User: The target is bacterial phosphoribosylformylglycinamidine synthase subunit PurS: MARVVVDVMPKPEILDPQGQAVAKALPRLGFEGVTSVRQGKRFELEVDDAVDDATLAKIAETFLANPVIEDWVVRRVEP

The starting nanobody, numbered sequentially along its chain: QVQLQESGGGLVQAGGSLRLSCAASGTILSVGYTGWYRQAPGKERELVAGIKSDGSTDYADSVKGRFTISRDNAKNTVYLQMNSLKPEDTAVYYCAVLLGSSPSYKDAIPYWGQGTQVTVSS

This is the structural model for those sequences.
Amino acid sequence: MARVVVDVMPKPEILDPQGQAVAKALPRLGFEGVTSVRQGKRFELEVDDAVDDATLAKIAETFLANPVIEDWVVRRVEP
Amino acid sequence: QVQLQESGGGLVQAGGSLRLSCAASGTILSVGYTGWYRQAPGKERELVAGIKSDGSTDYADSVKGRFTISRDNAKNTVYLQMNSLKPEDTAVYYCAVLLGSSPSYKDAIPYWGQGTQVTVSS
Repeated sequence: MARVVVDVMPKPEILDPQGQAVAKALPRLGFEGVTSVRQGKRFELEVDDAVDDATLAKIAETFLANPVIEDWVVRRVEP
Repeated sequence: QVQLQESGGGLVQAGGSLRLSCAASGTILSVGYTGWYRQAPGKERELVAGIKSDGSTDYADSVKGRFTISRDNAKNTVYLQMNSLKPEDTAVYYCAVLLGSSPSYKDAIPYWGQGTQVTVSS
């Protein structure tokens, strides 16, 4: 078994309403100095050792991310 | 797991052409970002051309109009067609693939090929 992380973030040119809402709320809660917030998703996968990098990339591109509005990266976690 | 093999380098006269090939194991070239990089002696490795999974391409300013990146998914191969070669194009050319959608995404580490030498004589 191997551990894999897939990070998914909105593309830089795409508005992120959830991050914008967090950034707008922070001054009202008394937190200063945060000028922007971008929110994403992290997936943690346990995979059979036989699963190759091409398959992991395909899972990320076709199922975990919306490739029109999001970027993704796959990393294997070293033991 | 990802294995990349460059070919097509060599010695060519200025004004000539070469076509580089990058063959990959599996289908990684159809789902990741693939780029050609080059490194001249005493210089840093630089991105020359890249192709995304959707087929969109980008190029360094120094090669625009002269170099063309393309992909053949059936052959699992990415090409760099280099025309109007100049002595300053002399470098080792590397194929690289990311397990990611964009080279600008944080923490993306490319898989590199071994490199192929391109030498352009004046």

Advisor: All structures and outcomes here are computed rather than measured, with each effect judged by comparing predicted interfaces.

User: The first mutant is G100F, in the nanobody's CDR3, where the glycine only grazes the target's W72 and V73. What happens?

Advisor: It is predicted to impair binding severely, and the model cannot place the mutant reliably on the target. A phenylalanine ring may be too bulky this close to the target's strand. The starting design remains the baseline.

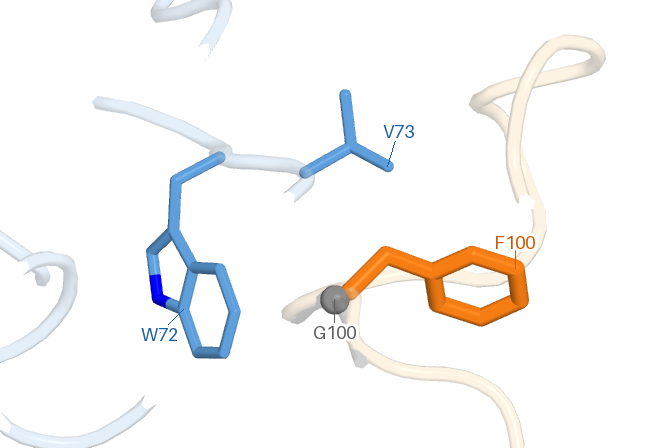
G100F beside target W72 and V73, with the old side chain gray, the new one orange and the target's residues blue. Each close-up shows one of several predicted models, with close polar atoms joined by dashes; the text goes by what most predictions agree on, which may be fewer bonds.

User: What about S56G in CDR2? That serine has no consistent contact with the target.

Advisor: The prediction is essentially unchanged, so the baseline stays. Glycine makes no lasting contact either, and although the nanobody's V31 slips off target K58, that seems to matter little.

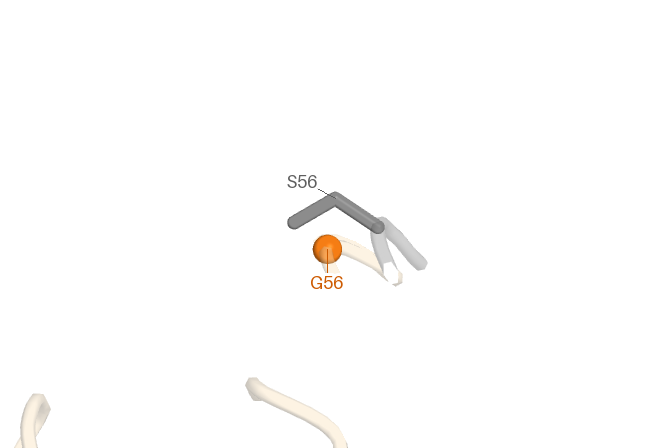
S56G, with no target residue near enough to be drawn.

User: Next, S101T with Y105M in CDR3. S101 hydrogen-bonds to target D71, pairs backbones with W72, and also rests against that residue and bonds to its backbone. Y105 lies against target D7, M9, W72 and V73.

Advisor: The pair comes out behind in the prediction and is dropped. No dependable pose emerges. A branch at 101 could disturb the close hydrogen bonding, and methionine lacks tyrosine's flat ring, but the two effects cannot be separated here.

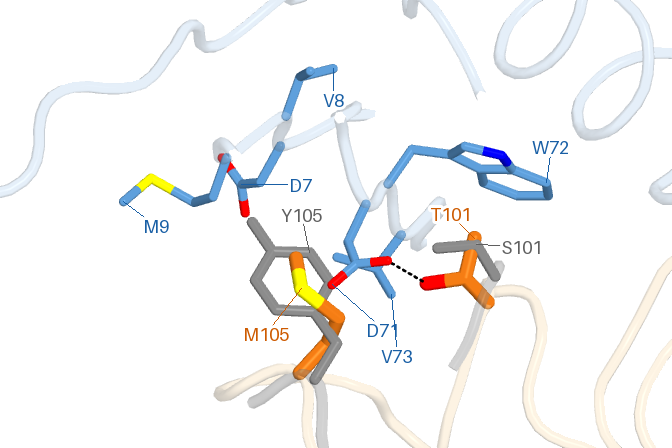
Y105M and S101T with target D7, V8, M9, D71, W72 and V73.

User: And L99F with S101Y? In CDR3, L99 touches target D53 and makes a backbone hydrogen bond with V74, while S101 holds D71 and W72.

Advisor: This mutant falls far behind the baseline in the prediction, with no trustworthy pose. Both positions pair with the target's strand, and large rings might keep the backbones apart. Either mutation could be responsible, and neither is kept.

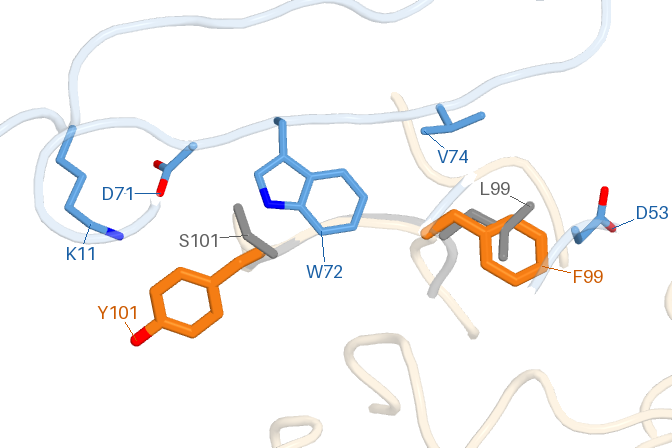
L99F and S101Y with target K11, D53, D71, W72 and V74.

User: How does G100L fare, replacing the glycine that brushes target W72 and V73?

Advisor: Leucine is predicted to impair binding, less drastically than phenylalanine, and is set aside. The placement is again uncertain. Both results suggest little room for a large hydrophobic side chain here.

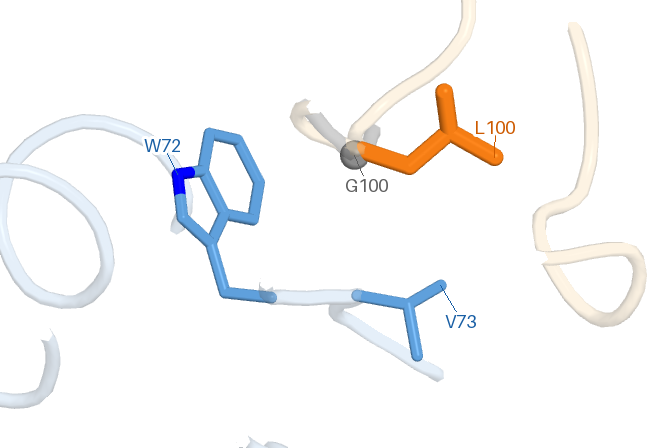
G100L beside target W72 and V73.

User: Now L99V with G100S. The leucine meets target D53 and the V74 backbone, and the glycine skims W72 and V73.

Advisor: Together they are predicted to improve binding, and this becomes the baseline. V99 keeps the D53 contact and the backbone bond, and now also nestles against V74. S100 hydrogen-bonds to the W72 backbone and touches V73. Valine favors strand geometry and serine offers a hydroxyl with little bulk, so the pairing probably fits more snugly, though the credit cannot be divided. Elsewhere, the nanobody's V31 loses target K58, and its S53 loses a hydrogen bond to target E61.

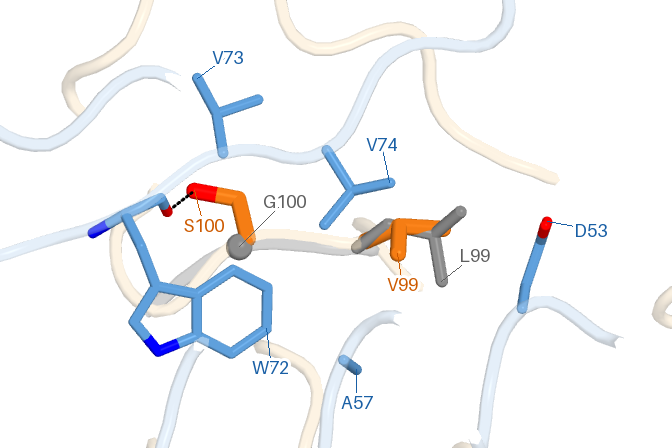
L99V and G100S with target D53, A57, W72, V73 and V74.

User: What do S102T and S104R do? In CDR3, S102 sits against target D71, and S104 has no regular partner.

Advisor: They come out ahead in the prediction, and both join the baseline. T102 stays against D71, while R104 reaches target P12 and forms a salt bridge with D71. That charge pairing is a plausible source of the gain, but it is not tested alone.

The surroundings shift too. The nanobody's S53 regains target E61 and its I109 meets target D53, while its Y105 leaves D71 and W72. Its K52 also comes near target K11, a like charge.

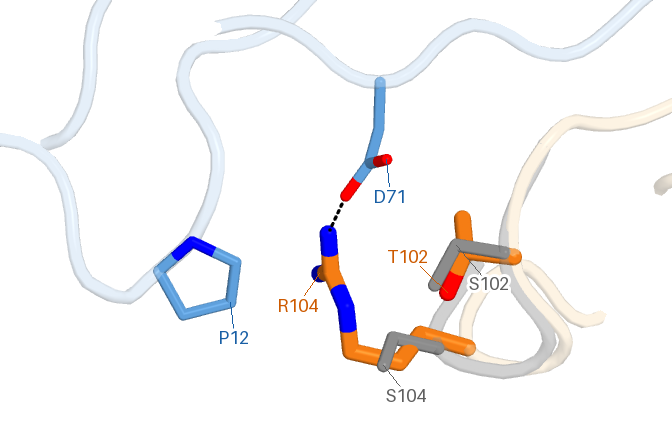
S102T and S104R with target P12 and D71.

User: Then V99I with S100R. V99 currently touches target D53, A57 and V74, and S100 engages the W72 backbone and V73.

Advisor: Predicted binding is badly impaired, the pose is unresolved, and the baseline stands. A long arginine would fit the pattern of crowding at 100, although isoleucine's extra carbon may contribute.

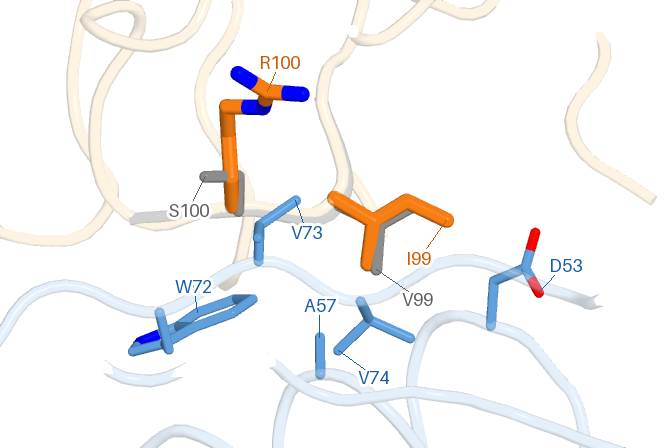
V99I and S100R with target D53, A57, W72, V73 and V74.

User: In CDR1, V31 touches only A57, on a target helix. What does V31Y do?

Advisor: Tyrosine is predicted to improve binding and is carried into the baseline. It spreads across target A57, K58, E61 and T62, so the likely benefit is covering helix surface that valine cannot span. That apparently outweighs some losses: the nanobody's V99 leaves A57, and its I109 gives up target D53 and a backbone bond with V74.

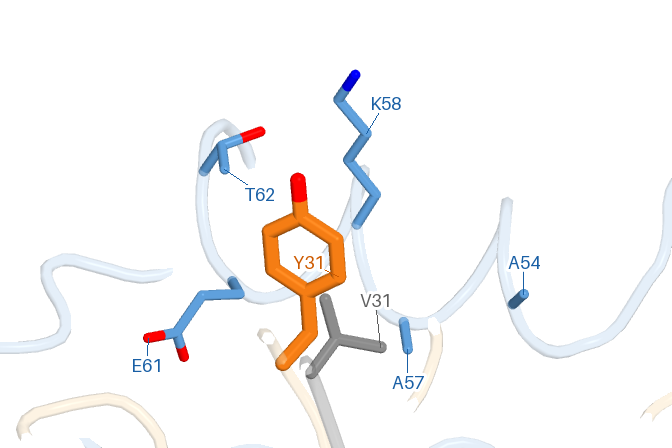
V31Y with target A54, A57, K58, E61 and T62.

User: What about S101T alone? The serine still hydrogen-bonds to target D71 and the W72 backbone.

Advisor: It lands far behind in the prediction and is not kept. Threonine preserves those bonds and also presses on D71, but its neighbors suffer. The nanobody's S100 loses its bond to W72, and R104 loses both P12 and the D71 salt bridge. New contacts from V99 to target A57 and W72, and from I109 to target D53, do not compensate. The added methyl group probably nudges a tightly fitted loop out of position.

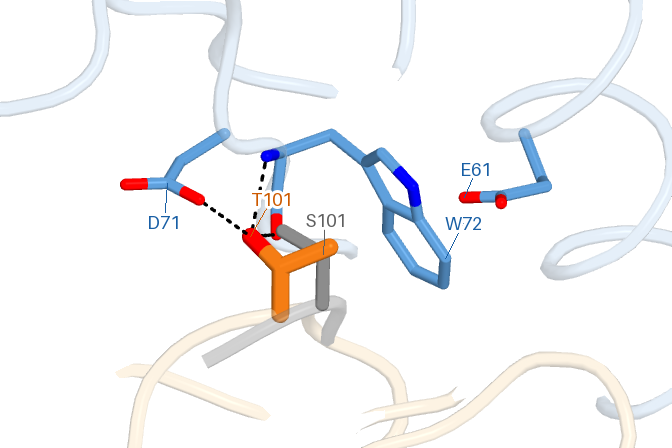
S101T with target E61, D71 and W72.

User: Next come Y105W and D107Q in CDR3. Y105 now rests only on target V73, and D107 forms a salt bridge with target R75.

Advisor: This mutant is predicted to impair binding, so the baseline holds. W105 covers target M9, D71, W72 and V73, and Q107 touches V73 and R75, but the salt bridge is gone and the nanobody's Y31 loses target T62. Broader contact may not repay the lost charge pair, though tryptophan could itself be a poor fit.

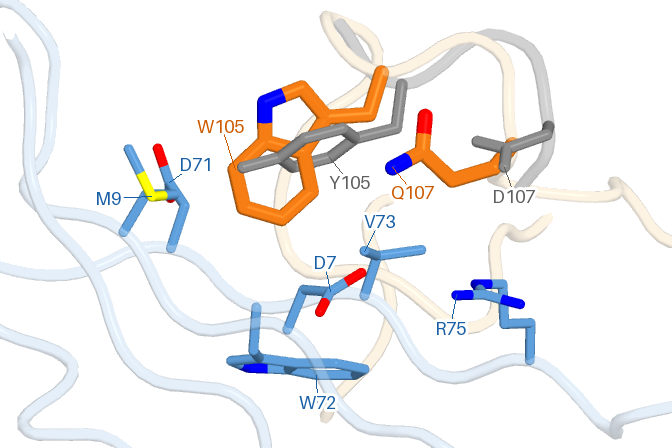
Y105W and D107Q with target D7, M9, D71, W72, V73 and R75.

User: And Y105N by itself, replacing the ring on target V73?

Advisor: Asparagine trails the baseline in the prediction and is dropped. It still touches V73, but the nanobody's D107 loses its salt bridge to R75, and Y31 loses T62. The ring may help position the loop, besides suiting a hydrophobic valine better than an amide does.

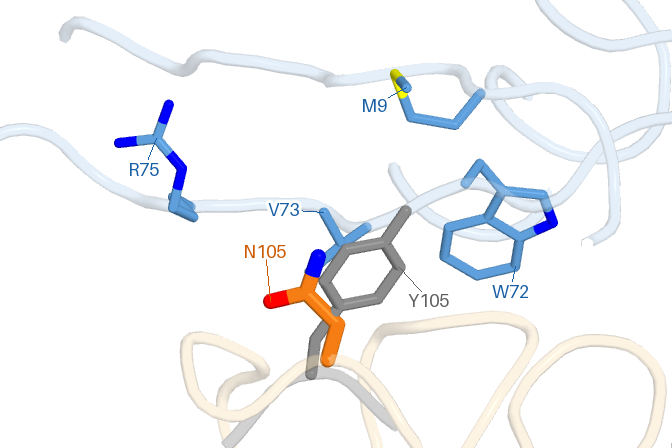
Y105N with target M9, W72, V73 and R75.

User: How about Y31K with S100T? Y31 spans target A57, K58, E61 and T62, and S100 meets the W72 backbone and V73.

Advisor: The prediction puts this pair far behind, and neither is retained. T100 keeps serine's contacts, whereas K31 only brushes target A57, E61 and W72. Lost helix coverage is the visible explanation, but a cost from threonine's branch cannot be excluded.

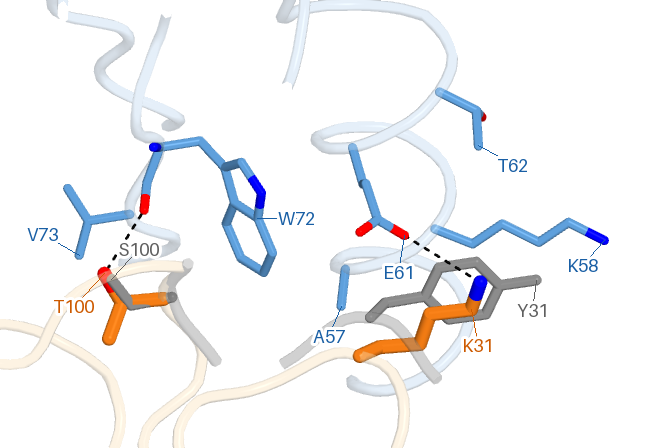
Y31K and S100T with target A57, K58, E61, T62, W72 and V73.

User: Now S100L with R104S. S100 bonds to the target's W72 backbone, and R104 touches P12 and pairs with D71.

Advisor: These are predicted to impair binding sharply, with no reliable pose, so the baseline is unchanged. The mutant removes a hydroxyl and a positive charge while adding bulk at 100, and any of these could contribute.

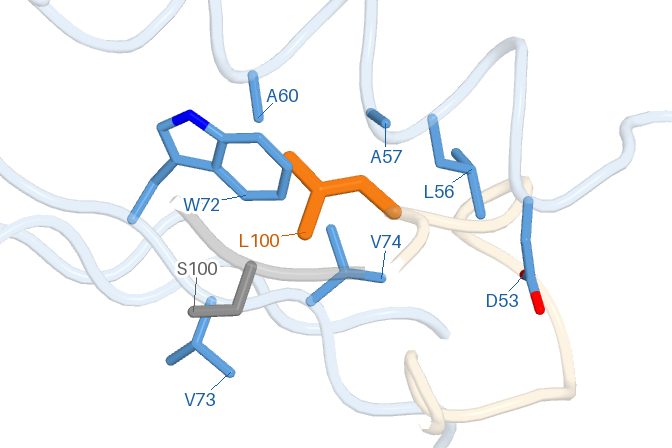
S100L, laid onto the earlier design's pose, with target D53, L56, A57, A60, W72, V73 and V74.

User: What if Y105N is combined with D107N? The old residues contact target V73 and R75, respectively.

Advisor: The combination comes out behind in the prediction and is discarded. N105 still touches V73 and N107 still touches R75, but a neutral amide cannot form the salt bridge, and Y31 again loses T62. Since Y105N alone also trails, the cost of D107N itself is unclear.

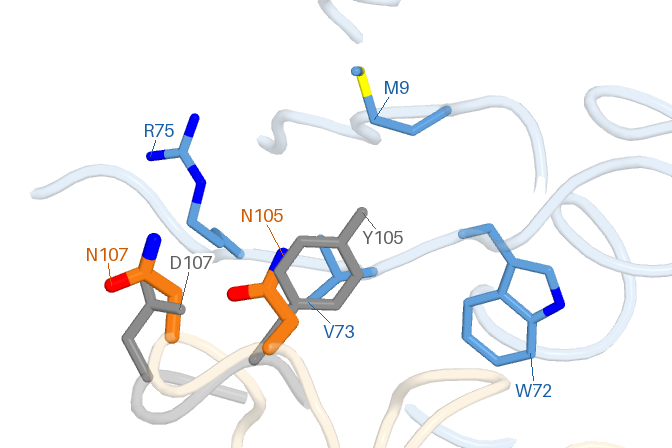
Y105N and D107N with target M9, W72, V73 and R75.

User: And Y105G, which removes the side chain lying on target V73?

Advisor: Glycine is predicted to impair binding, leaving the baseline in place. It hardly reaches V73, the nanobody's R104 loses P12 and D71, and Y31 loses T62. V99 gains target A57, and I109 gains contact and a backbone bond with V74, but not to net advantage. This again suggests that tyrosine supports the loop's shape.

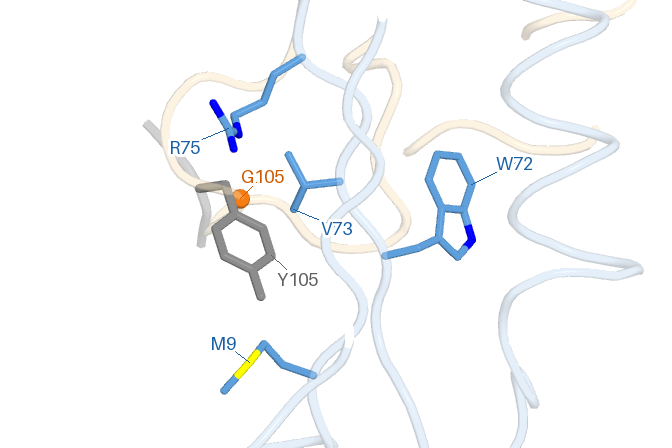
Y105G with target M9, W72, V73 and R75.

User: What about Y31V with V99L, restoring the starting residues? Y31 covers the target helix from A57 to T62, and V99 touches D53 and V74.

Advisor: The reversal ends up behind in the prediction and is not adopted. V31 reaches only A57 and E61. L99 keeps target D53 and the backbone bond to V74 but no longer nestles against that residue. Both lose contact, consistent with the earlier gains, though their shares are unknown.

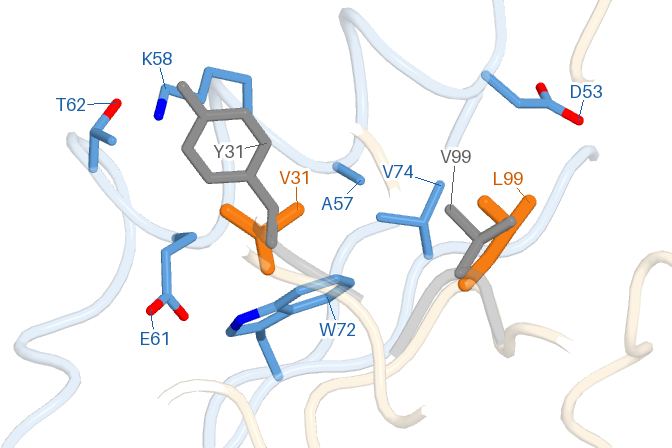
Y31V and V99L with target D53, A57, K58, E61, T62, W72 and V74.

User: Which design is best overall?

Advisor: The baseline carrying V31Y, L99V, G100S, S102T and S104R has a confidently modelled interface and is predicted to bind far better than the start: QVQLQESGGGLVQAGGSLRLSCAASGTILSYGYTGWYRQAPGKERELVAGIKSDGSTDYADSVKGRFTISRDNAKNTVYLQMNSLKPEDTAVYYCAVLVSSTPRYKDAIPYWGQGTQVTVSS

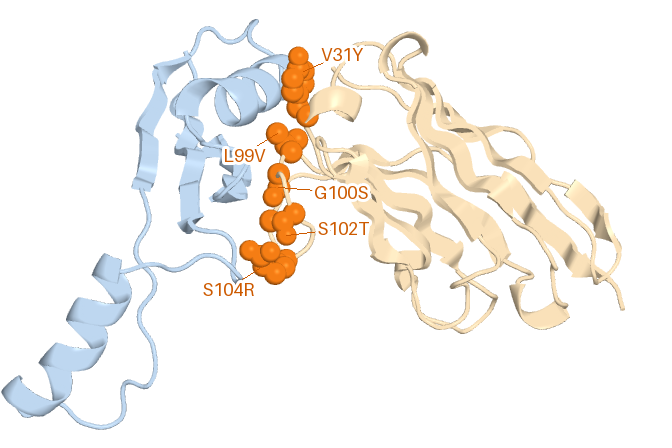
The whole final complex, with the target pale blue, the nanobody pale orange and side chains that differ from the start as orange spheres.

User: So what does this target want from a binder?

Advisor: The predictions favor a CDR3 that pairs closely with the target's strand from D71 to V74, using compact side chains: valine at nanobody position 99 and serines at 100 and 101. Around that core, they favor complementary charges, with R104 facing target D71 and D107 facing R75, although neither is tested in isolation. They also favor tyrosine at 31 to cover the helix from A57 to T62, and tyrosine at 105 against V73, where it seems to steady the loop. The nanobody's S53 and Y111 add hydrogen bonds to target E61 and D53, while position 56 tolerates glycine.

The predictions argue against bulky residues at 100, even one added methyl at 101, replacing either of those two favored tyrosines at 31 and 105, and changes that break the salt bridges.